# Mutating an antibody Fv against a Paenibacillus ferredoxin

The target, a 2Fe-2S ferredoxin from Paenibacillus: MKEIELGPEERFTDLPAEVEVESQKYWILKNDELGSYRLVSRKCPHAGGLVEEESGELVCPLHDWEFDSHSGVCLNVPSKSLTAYTIIVKDGLLVAQM

The starting Fv: VH: QVQLQESGPGLVKPSETLSLTCTVSGFSVSNSRLHWVRQAPGKGLEWLGVILRGEITNYNTPFTSRLTISVDTSKNQFSLKLSSVTAADTAVYYCARSRETAFVHWGQGTLVTVSS VL: EIVLTQSPDFQSVTPKEKVTITCRASQSVYTTLHWYQQKPDQSPKLLIKHASTLQSGIPSRFSGSGSGTDFTLTINSLEAEDAATYYCQQVPTSIKTFGQGTKLEIK

The two are predicted to dock like this:
């Protein structure tokens, strides 16, 4: 497991926010109830489409797959999911634990 | 508050095009998954197709050559056109919005009769 | 195409009885199956999503269970207002399908 700094927490007030880590695109999501953050891959596990945010939902437009914004689990086919990582807050910075 | 309302002619002649509009409020047609479903008199529900994000369509197999679903973002509406209709296309037509794969919001439905 | 077969097609029921409706899929739909209620001259109404999750505002007498190919909708103590047609729906495939419906009438 490695730690990747994503930036100061105050930069990420308009969520979800896109970031790129090692040439892969992710969403930064926040659980409003817990105040915790997650890093969720934008790569759809079906055909590699780019996952979009749509009115608080995560969707791949290629084949209309939807994903739970909290767990990343595909709502259409629950055996599939988006890759997700924990984000911790360390010294005012968001840090992904990959 | 989310609302959907179908509108269009209730009577269509055979071989013509059935054209319906769904007017929505409380959300944007360009940021939603929007479906058409129909129900022939005394029969069950039949899914016709979806438009997502105002751009990408997927149609039920029997309708791929006859069905067009489109949006008008300026009026916050989406539409159904079904060409070359027959009496078998007589049905109540519903528009619906899905969330988390479930069809959570439905219009009231509008009956379309195909008759000479 | 996934075919959903409901049973029974029709049932005449007495208030306060327990009613069970089944939905069988021609191939696995995992837990991604929804139930709708349609009263005469009304639009369908979502009751249960994802096999067992009760939609907000739906009475607790309704419950759902199952996974894979076999699913059940249960009404624990039938009310007169529950007279309606009930539909299951699968969504794992890009072509969405409904069961043929189960009509409940009050004796």
């Amino acid at each position: 497991m490695k730690e990747i700094e994503l930036g100061p927490e105050e930069r990420f007030t308009d969520l979800p926010a896109e970031v790129e880590v090692e040439s892969q695109k992710y969403w930064i999501l926040k659980n409003d109830e817990l105040g915790s953050y997650r890093l969720v891959s934008r790569k759809c596990p079906h055909a590699g489409g780019l996952v979009e945010e749509e009115s608080g939902e995560l969707v791949c437009p290629l084949h209309d797959w939807e994903f739970d914004s909290h767990s990343g689990v595909c709502l259409n086919v629950p055996s599939k999911s988006l890759t997700a990582y924990t984000i911790i807050v360390k010294d005012g910075l968001l840090v992904a634990q990959m | 508050q989310v609302q959907l309302q179908e509108s269009g002619p209730g009577l269509v002649k055979p071989s013509e095009t059935l054209s319906l509009t769904c007017t929505v409020s409380g959300f944007s047609v360009s940021n939603s998954r929007l479906h058409w479903v129909r129900q022939a008199p005394g029969k069950g529900l039949e899914w016709l197709g979806v438009i997502l994000r105002g751009e990408i369509t997927n149609y039920n197999t029997p309708f791929t050559s006859r069905l067009t679903i489109s949006v008008d973002t300026s009026k916050n509406q989406f539409s159904l056109k079904l060409s070359s209709v027959t009496a078998a296309d007589t049905a109540v037509y519903y528009c619906a919005r899905s969330r988390e794969t479930a069809f959570v919001h439905w219009g009231q439905g509008t009956l379309v009769t195909v008759s000479s | 195409e996934i075919v959903l077969t409901q049973s029974p097609d029709f049932q005449s029921v007495t208030p306060k009885e327990k009613v069970t409706i089944t939905c069988r899929a021609s191939q696995s739909v995992y837990t991604t199956l929804h139930w709708y209620q349609q009263k005469p001259d009304q639009s369908p109404k979502l009751l249960i999503k994802h096999a067992s999750t009760l939609q907000s505002g739906i009475p607790s007498r309704f419950s759902g269970s199952g996974s894979g190919t076999d699913f059940t909708l249960t009404i624990n103590s039938l009310e007169a207002e529950d007279a309606a047609t009930y539909y299951c729906q699968q969504v794992p495939t890009s072509i969405k399908t409904f069961g043929q419906g189960t009509k409940l009438e009050i004796k």

Numbering is sequential along each chain, not by an antibody scheme. The target site included acidic strands (Glu52, Glu53, Glu54, Glu57, Asp64 and Glu66, alongside Val59 and Trp65) and loops carrying Ser55, Pro61 to His63, and Leu75 to Pro78.

Nothing here was measured: the structures and binding effects are all computed predictions. Each trial was made from, and compared with, the best design so far, called the parent.

## The acidic strands and flanking prolines

Trial 1 combined heavy-chain L52Y + light-chain Y30P. The leucine had rested against target Pro61 and Asp64, the tyrosine against target Val77 and Pro78. The pair was a predicted loss, and no reliable binding pose emerged. Crowding in the heavy chain or loss of the light-chain ring could have been responsible.

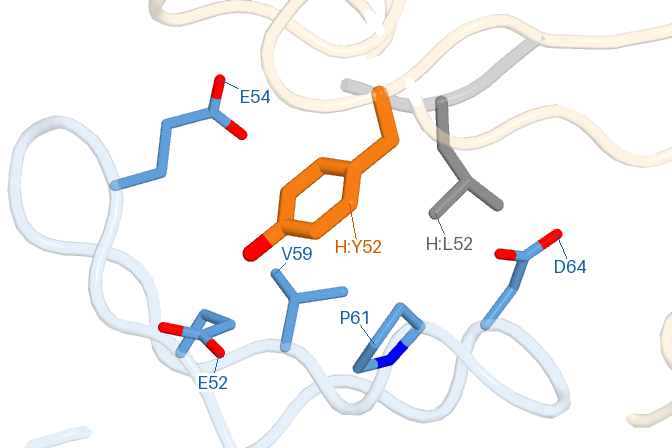
Heavy-chain L52Y near target Pro61 and Asp64, with the old side chain gray, the new one orange and target residues blue. Only one of the repeated predictions is pictured each time, with dashes for its possible hydrogen bonds; some don't hold up in repeat predictions, and the text doesn't count them.

Trial 2, heavy-chain R33G, removed a CDR-H1 arginine that formed salt bridges with target Glu54, Asp64 and Glu66 and lay against Val59. It was predicted to be deleterious, and the complex could not be modelled with confidence. A long, positive side chain probably suited this cluster of carboxylates, to which glycine offered nothing.

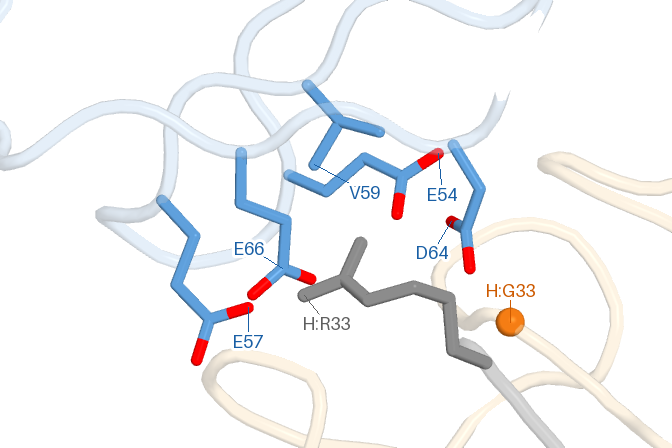
Heavy-chain R33G among target Glu54, Val59, Asp64 and Glu66.

Trial 3, heavy-chain R33Y + R53Y, replaced that same arginine and another that leaned on target Glu52. The variant was inferior by the score, with an uncertain placement. Bulk and a hydroxyl apparently could not substitute for charge, though the two mutations were not separated.

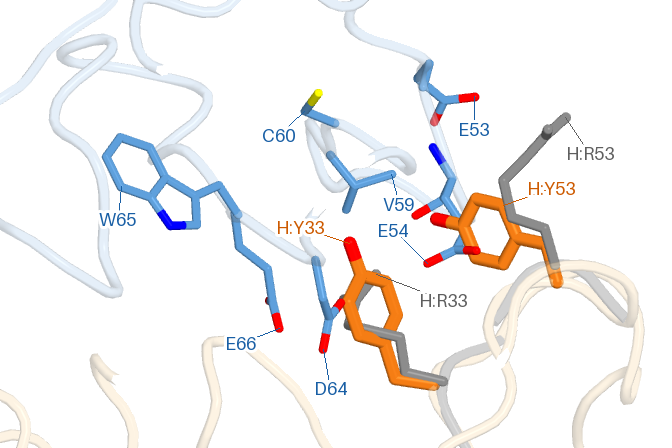
Heavy-chain R33Y + R53Y, overlaid on the parent's pose, near target Glu53, Glu54, Asp64 and Glu66.

Trial 4, light-chain P92N, changed a CDR-L3 proline that touched target Asn76. It was predicted to be neutral and was not kept. The asparagine hydrogen-bonded to the backbone of target Asn76, seemingly an even trade for the proline's packing.

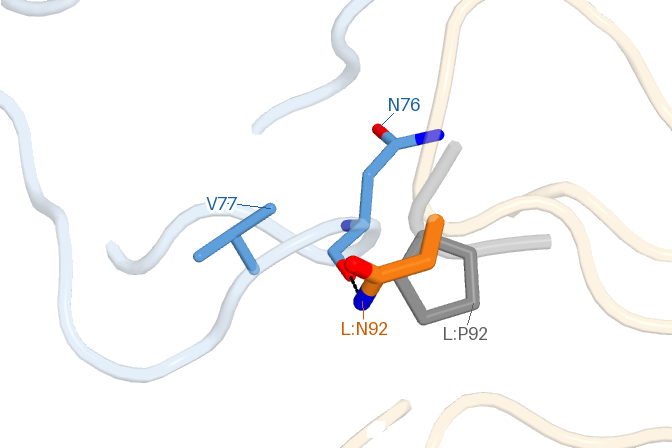
Light-chain P92N beside target Asn76 and Val77.

Trial 5 was heavy-chain R53K + R99H. The first arginine contacted target Glu52; the second, in CDR-H3, paired with target Glu57 and hydrogen-bonded to the Ser55 backbone. The result was a predicted loss without a dependable pose. Lysine keeps its charge while histidine is shorter and mostly neutral, making R99H the likelier, but unproven, cause.

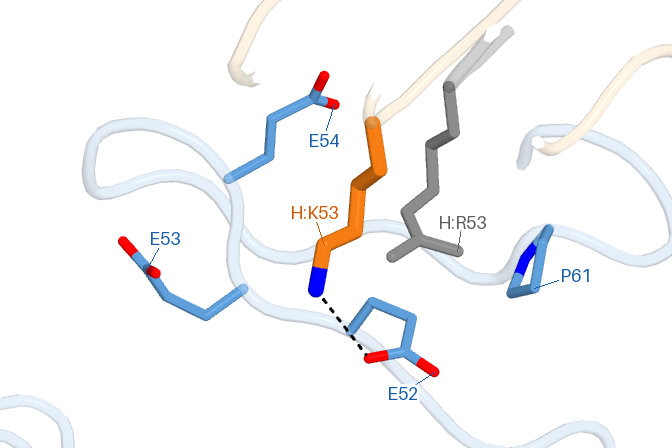
Heavy-chain R53K near target Glu52, Glu53 and Glu54.

Trial 6, light-chain Y30S, took away the CDR-L1 ring covering target Val77 and Pro78. This single mutation was inferior by the score and left the binding mode unresolved. Serine was probably too small and polar for that hydrophobic patch.

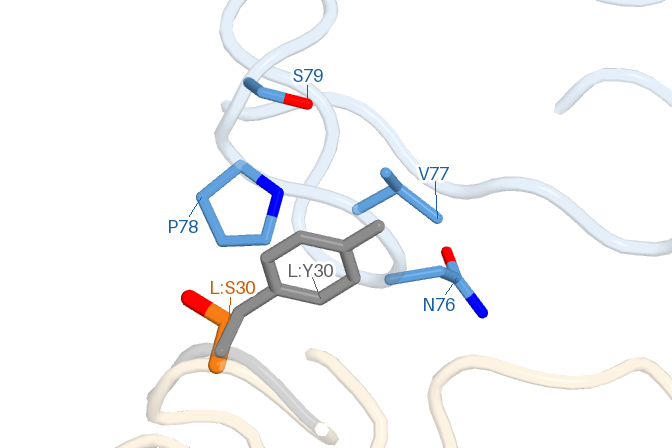
Light-chain Y30S beside target Val77 and Pro78.

## Around target Pro61, Ser55 and Leu75

Trial 7 made heavy-chain L52N + G54S in CDR-H2. The leucine had contacted target Pro61 and Asp64, while the glycine had no consistent partner. The pair was a predicted gain and became the parent. Heavy-chain Asn52 stayed against target Pro61 and hydrogen-bonded to its backbone and to Asp64, whereas the new serine only grazed target Glu52 and Pro61. Elsewhere, heavy-chain Asn58 gained a bond to the target Leu62 backbone, and heavy-chain Arg33 lost its salt bridge to target Asp64. A small amide plausibly suited this polar edge, but neither mutation was tested alone.

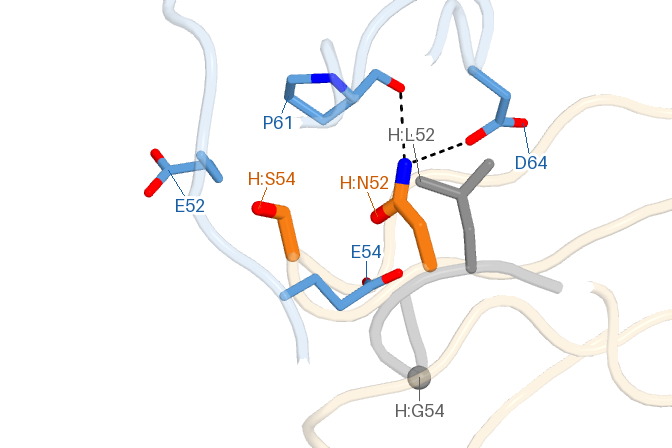
Heavy-chain L52N + G54S with target Glu52, Pro61 and Asp64.

Trial 8 paired heavy-chain N31G + light-chain P92G. The asparagine had lain against target Glu54 and hydrogen-bonded to Ser55, and the proline had touched target Asn76. A large predicted loss followed, with no trustworthy pose. The glycines may have both removed contacts and loosened their loops.

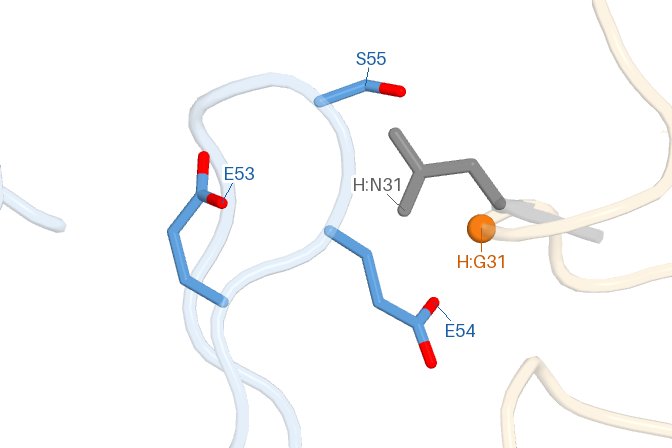
Heavy-chain N31G beside target Glu54 and Ser55.

Trial 9, light-chain H50F, exchanged the CDR-L2 ring resting on target Leu75. It was superior by the score and was carried forward. Phenylalanine met the same leucine, although heavy-chain Asn31 and Thr101 lost packing against target Ser55 and Asn76, respectively. With no new contact to explain the gain, a nonpolar side chain may simply have been a better neighbor for leucine.

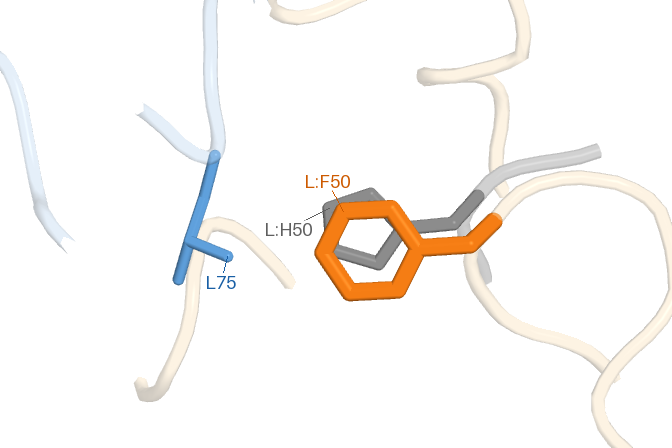
Light-chain H50F next to target Leu75.

## The charged center and CDR-L3

Trial 10 combined heavy-chain R33G + light-chain Y30D. In this parent the arginine bridged target Glu54, Glu57 and Glu66, and the tyrosine still covered target Val77 and Pro78. The variant was far inferior by the score and could not be placed reliably. The damage seen in trials 2 and 6 probably added up, perhaps worsened by bringing a negative charge toward an acidic target.

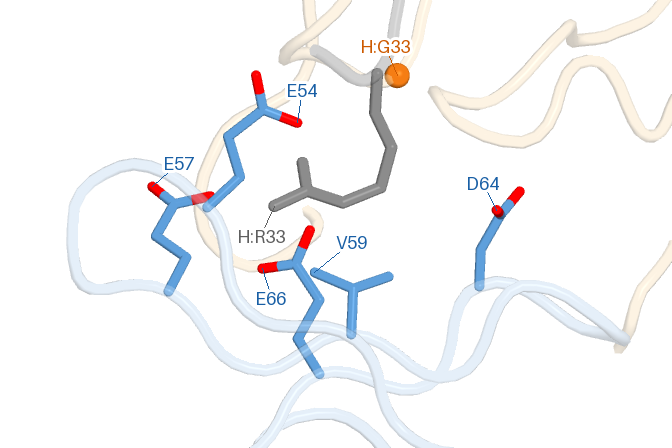
Heavy-chain R33G facing target Glu54, Glu57, Asp64 and Glu66.

Trial 11, heavy-chain S54M + light-chain P92R, changed a serine that brushed target Pro61 and a proline that brushed target Asn76 and Val77. It was predicted to be deleterious. Methionine settled against target Pro61, arginine made only glancing contacts, and heavy-chain Arg33 lost its packing against target Asp64. These shifts did not clearly explain the loss, though the added charge found no acidic partner.

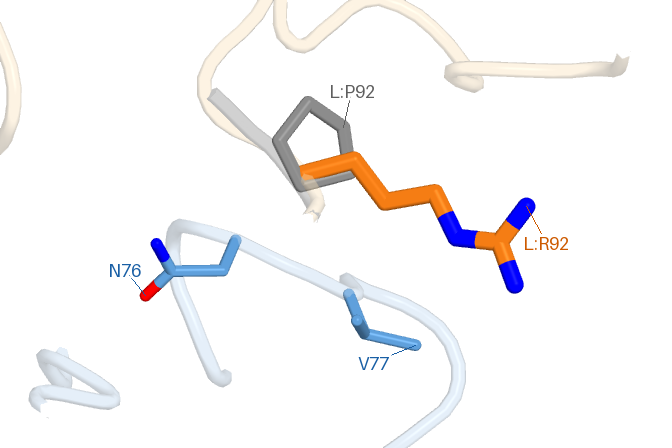
Light-chain P92R near target Asn76 and Val77.

Trial 12 was heavy-chain R99S + light-chain K96A. The arginine had held target Ser55 and Glu57, while the lysine only skimmed target Asn76. This was a predicted loss. Serine hydrogen-bonded to target Glu57, but the salt bridge disappeared, as did backbone bonds from heavy-chain Asn31 to target Ser55 and heavy-chain Glu100 to target Glu57. The arginine may have helped seat its neighbors.

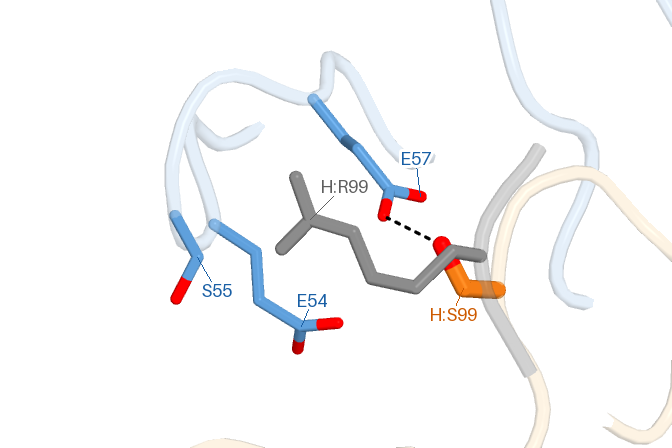
Heavy-chain R99S with target Ser55 and Glu57.

Trial 13 made heavy-chain N52L + light-chain I95P. The asparagine had hydrogen-bonded to target Pro61 and Asp64; the isoleucine had no lasting target contact. The pair was predicted to be strongly deleterious. Leucine kept only the packing against target Pro61, and the proline made no stable contact, although light-chain Lys96 gained a salt bridge to target Asp64. Lost hydrogen bonds would fit trial 7, but proline may also have distorted CDR-L3.

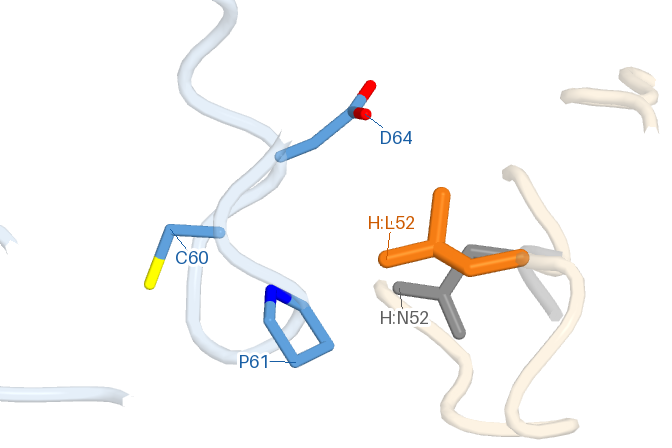
Heavy-chain N52L beside target Pro61 and Asp64.

Trial 14, heavy-chain R99Y + T101M, replaced the arginine paired with target Glu57 and a threonine that met target Glu66 through packing and a backbone hydrogen bond. The predicted loss was large, and no convincing complex emerged. As in trials 5 and 12, losing the charge probably hurt, and the bulkier methionine may have added strain.

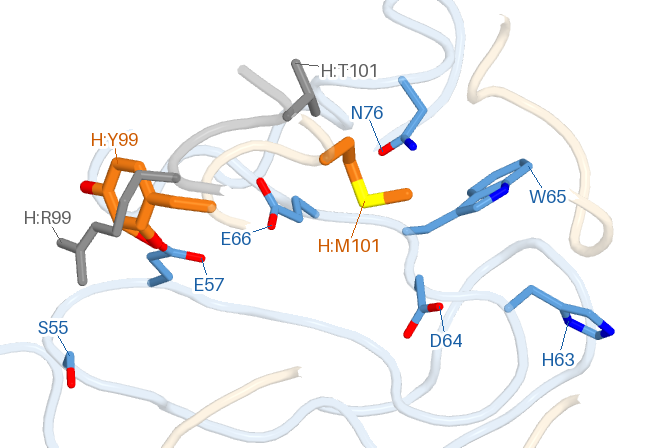
Heavy-chain R99Y + T101M near target Ser55, Glu57 and Glu66.

## Target Leu62 to Asp64 and the rim

Trial 15 introduced heavy-chain H35Y + N58L. The histidine had no regular target contact, and the asparagine only brushed target Leu62, His63 and Asp64. The pair was predicted to be beneficial and became the parent. Tyrosine reached target Asp64 with packing and a hydrogen bond, while leucine lay along target Leu62 to Asp64. Heavy-chain Arg33 traded some packing for a restored salt bridge to target Asp64, and heavy-chain Asn52 lost its bond to the target Pro61 backbone. New backbone bonds linked heavy-chain Arg53 to target Glu54 and light-chain Pro92 to target Trp65. Together the mutations probably filled a loosely fitted part of the interface.

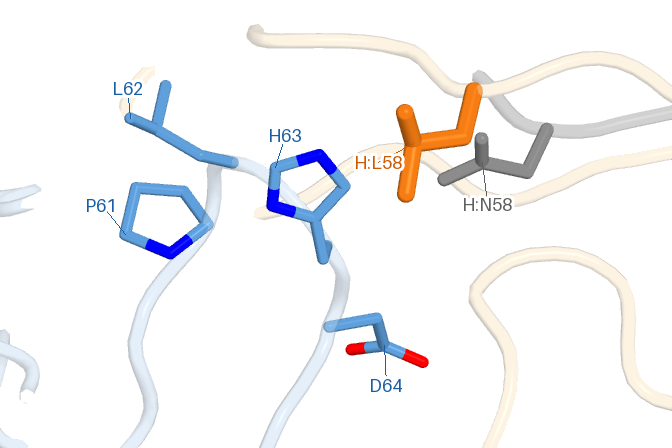
Heavy-chain N58L alongside target Leu62, His63 and Asp64.

Trial 16 was light-chain P92Y + K96H. The proline's backbone now bonded to target Trp65, and the lysine formed a salt bridge with target Asp64. The variant was inferior by the score. Tyrosine reached target Val77, but histidine found no steady partner, and heavy-chain Arg33 and Tyr35 lost their polar bonds to target Asp64. Disruption of that network was the likely cost.

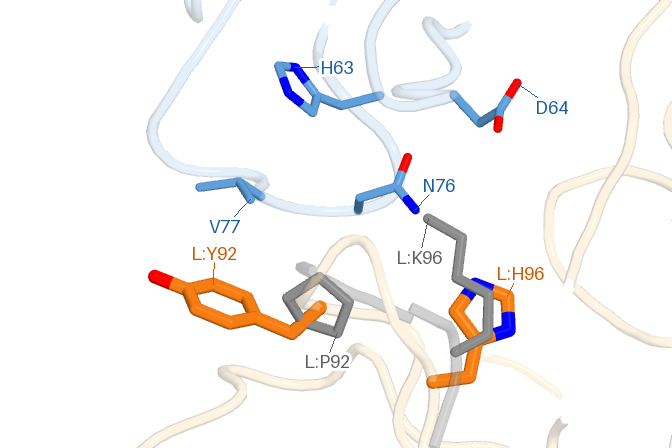
Light-chain P92Y + K96H with target Asp64, Asn76 and Val77.

Trial 17 combined heavy-chain R53H + light-chain F50V. The arginine had run along target Glu52 to Glu54, and the phenylalanine had touched target Leu75. The pair was predicted to be neutral, so the parent stayed. Histidine hydrogen-bonded to target Glu54, valine fell short of target Leu75, and light-chain Thr32 picked up target Pro78. Either the lost contacts were dispensable or the new ones offset them.

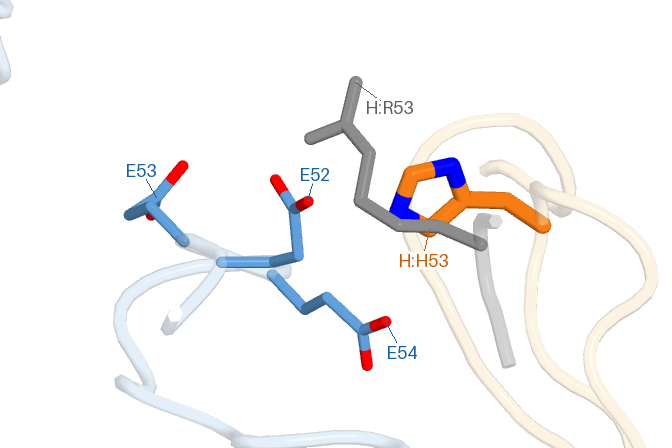
Heavy-chain R53H beside target Glu52, Glu53 and Glu54.

Trial 18, light-chain S94H, enlarged a residue lying against target His63. It was about level with the parent by the score and was not kept. Histidine touched the same residue, while heavy-chain Asn31 lost a hydrogen bond to target Ser55. The ring apparently added little.

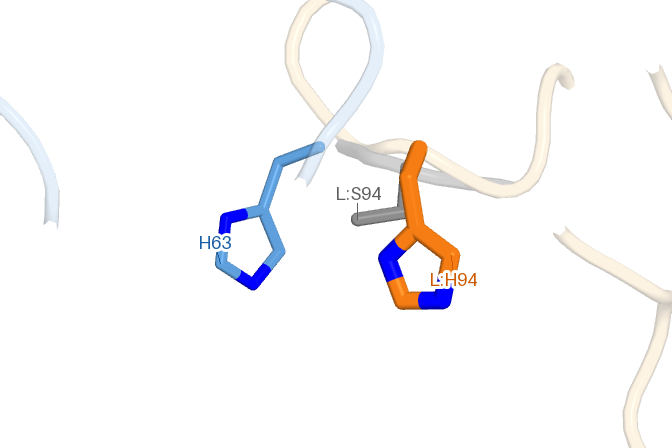
Light-chain S94H next to target His63.

## The whole interface

The best design came from trial 15 and carried heavy-chain H35Y + L52N + G54S + N58L with light-chain H50F. It was far superior to the start by the score, and its interface was predicted with confidence.

Its sequence: VH: QVQLQESGPGLVKPSETLSLTCTVSGFSVSNSRLYWVRQAPGKGLEWLGVINRSEITLYNTPFTSRLTISVDTSKNQFSLKLSSVTAADTAVYYCARSRETAFVHWGQGTLVTVSS VL: EIVLTQSPDFQSVTPKEKVTITCRASQSVYTTLHWYQQKPDQSPKLLIKFASTLQSGIPSRFSGSGSGTDFTLTINSLEAEDAATYYCQQVPTSIKTFGQGTKLEIK

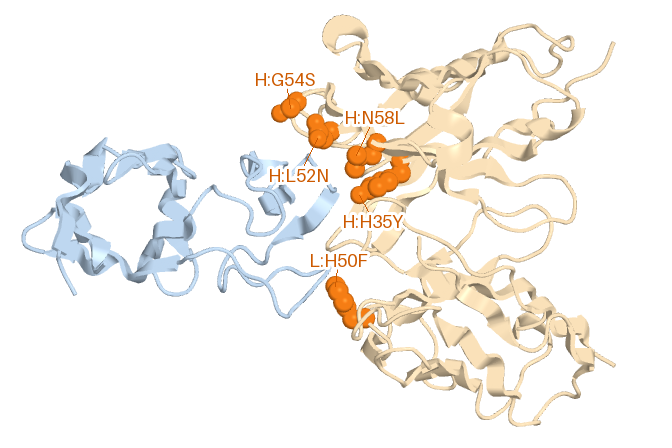
The final complex, with the target pale blue, the binder pale orange and side chains that differ from the start as orange spheres.

The predictions favored positive charge aimed at the target's carboxylates: heavy-chain Arg33 among target Glu54, Glu57, Asp64 and Glu66, heavy-chain Arg99 at target Glu57, and light-chain Lys96 at target Asp64. Of these, only heavy-chain Arg33 was tested alone. On the hydrophobic loop, single mutations supported light-chain Tyr30 over target Val77 and Pro78, and phenylalanine rather than histidine at light-chain position 50 beside target Leu75.

Around target Pro61 to Asp64, the favored residues came in pairs: small, polar heavy-chain Asn52 and Ser54, then far-reaching heavy-chain Tyr35 with nonpolar Leu58. In the final model, heavy-chain Asn52 kept only its packing against target Pro61, while heavy-chain Ser54 hydrogen-bonded to target Glu52.

The predictions argued against removing the central arginines, replacing light-chain Tyr30 with a small or acidic residue, and combinations that put glycine or proline into contacting loops. Extra bulk or charge at light-chain positions 92 and 94 brought no predicted gain in the variants tried.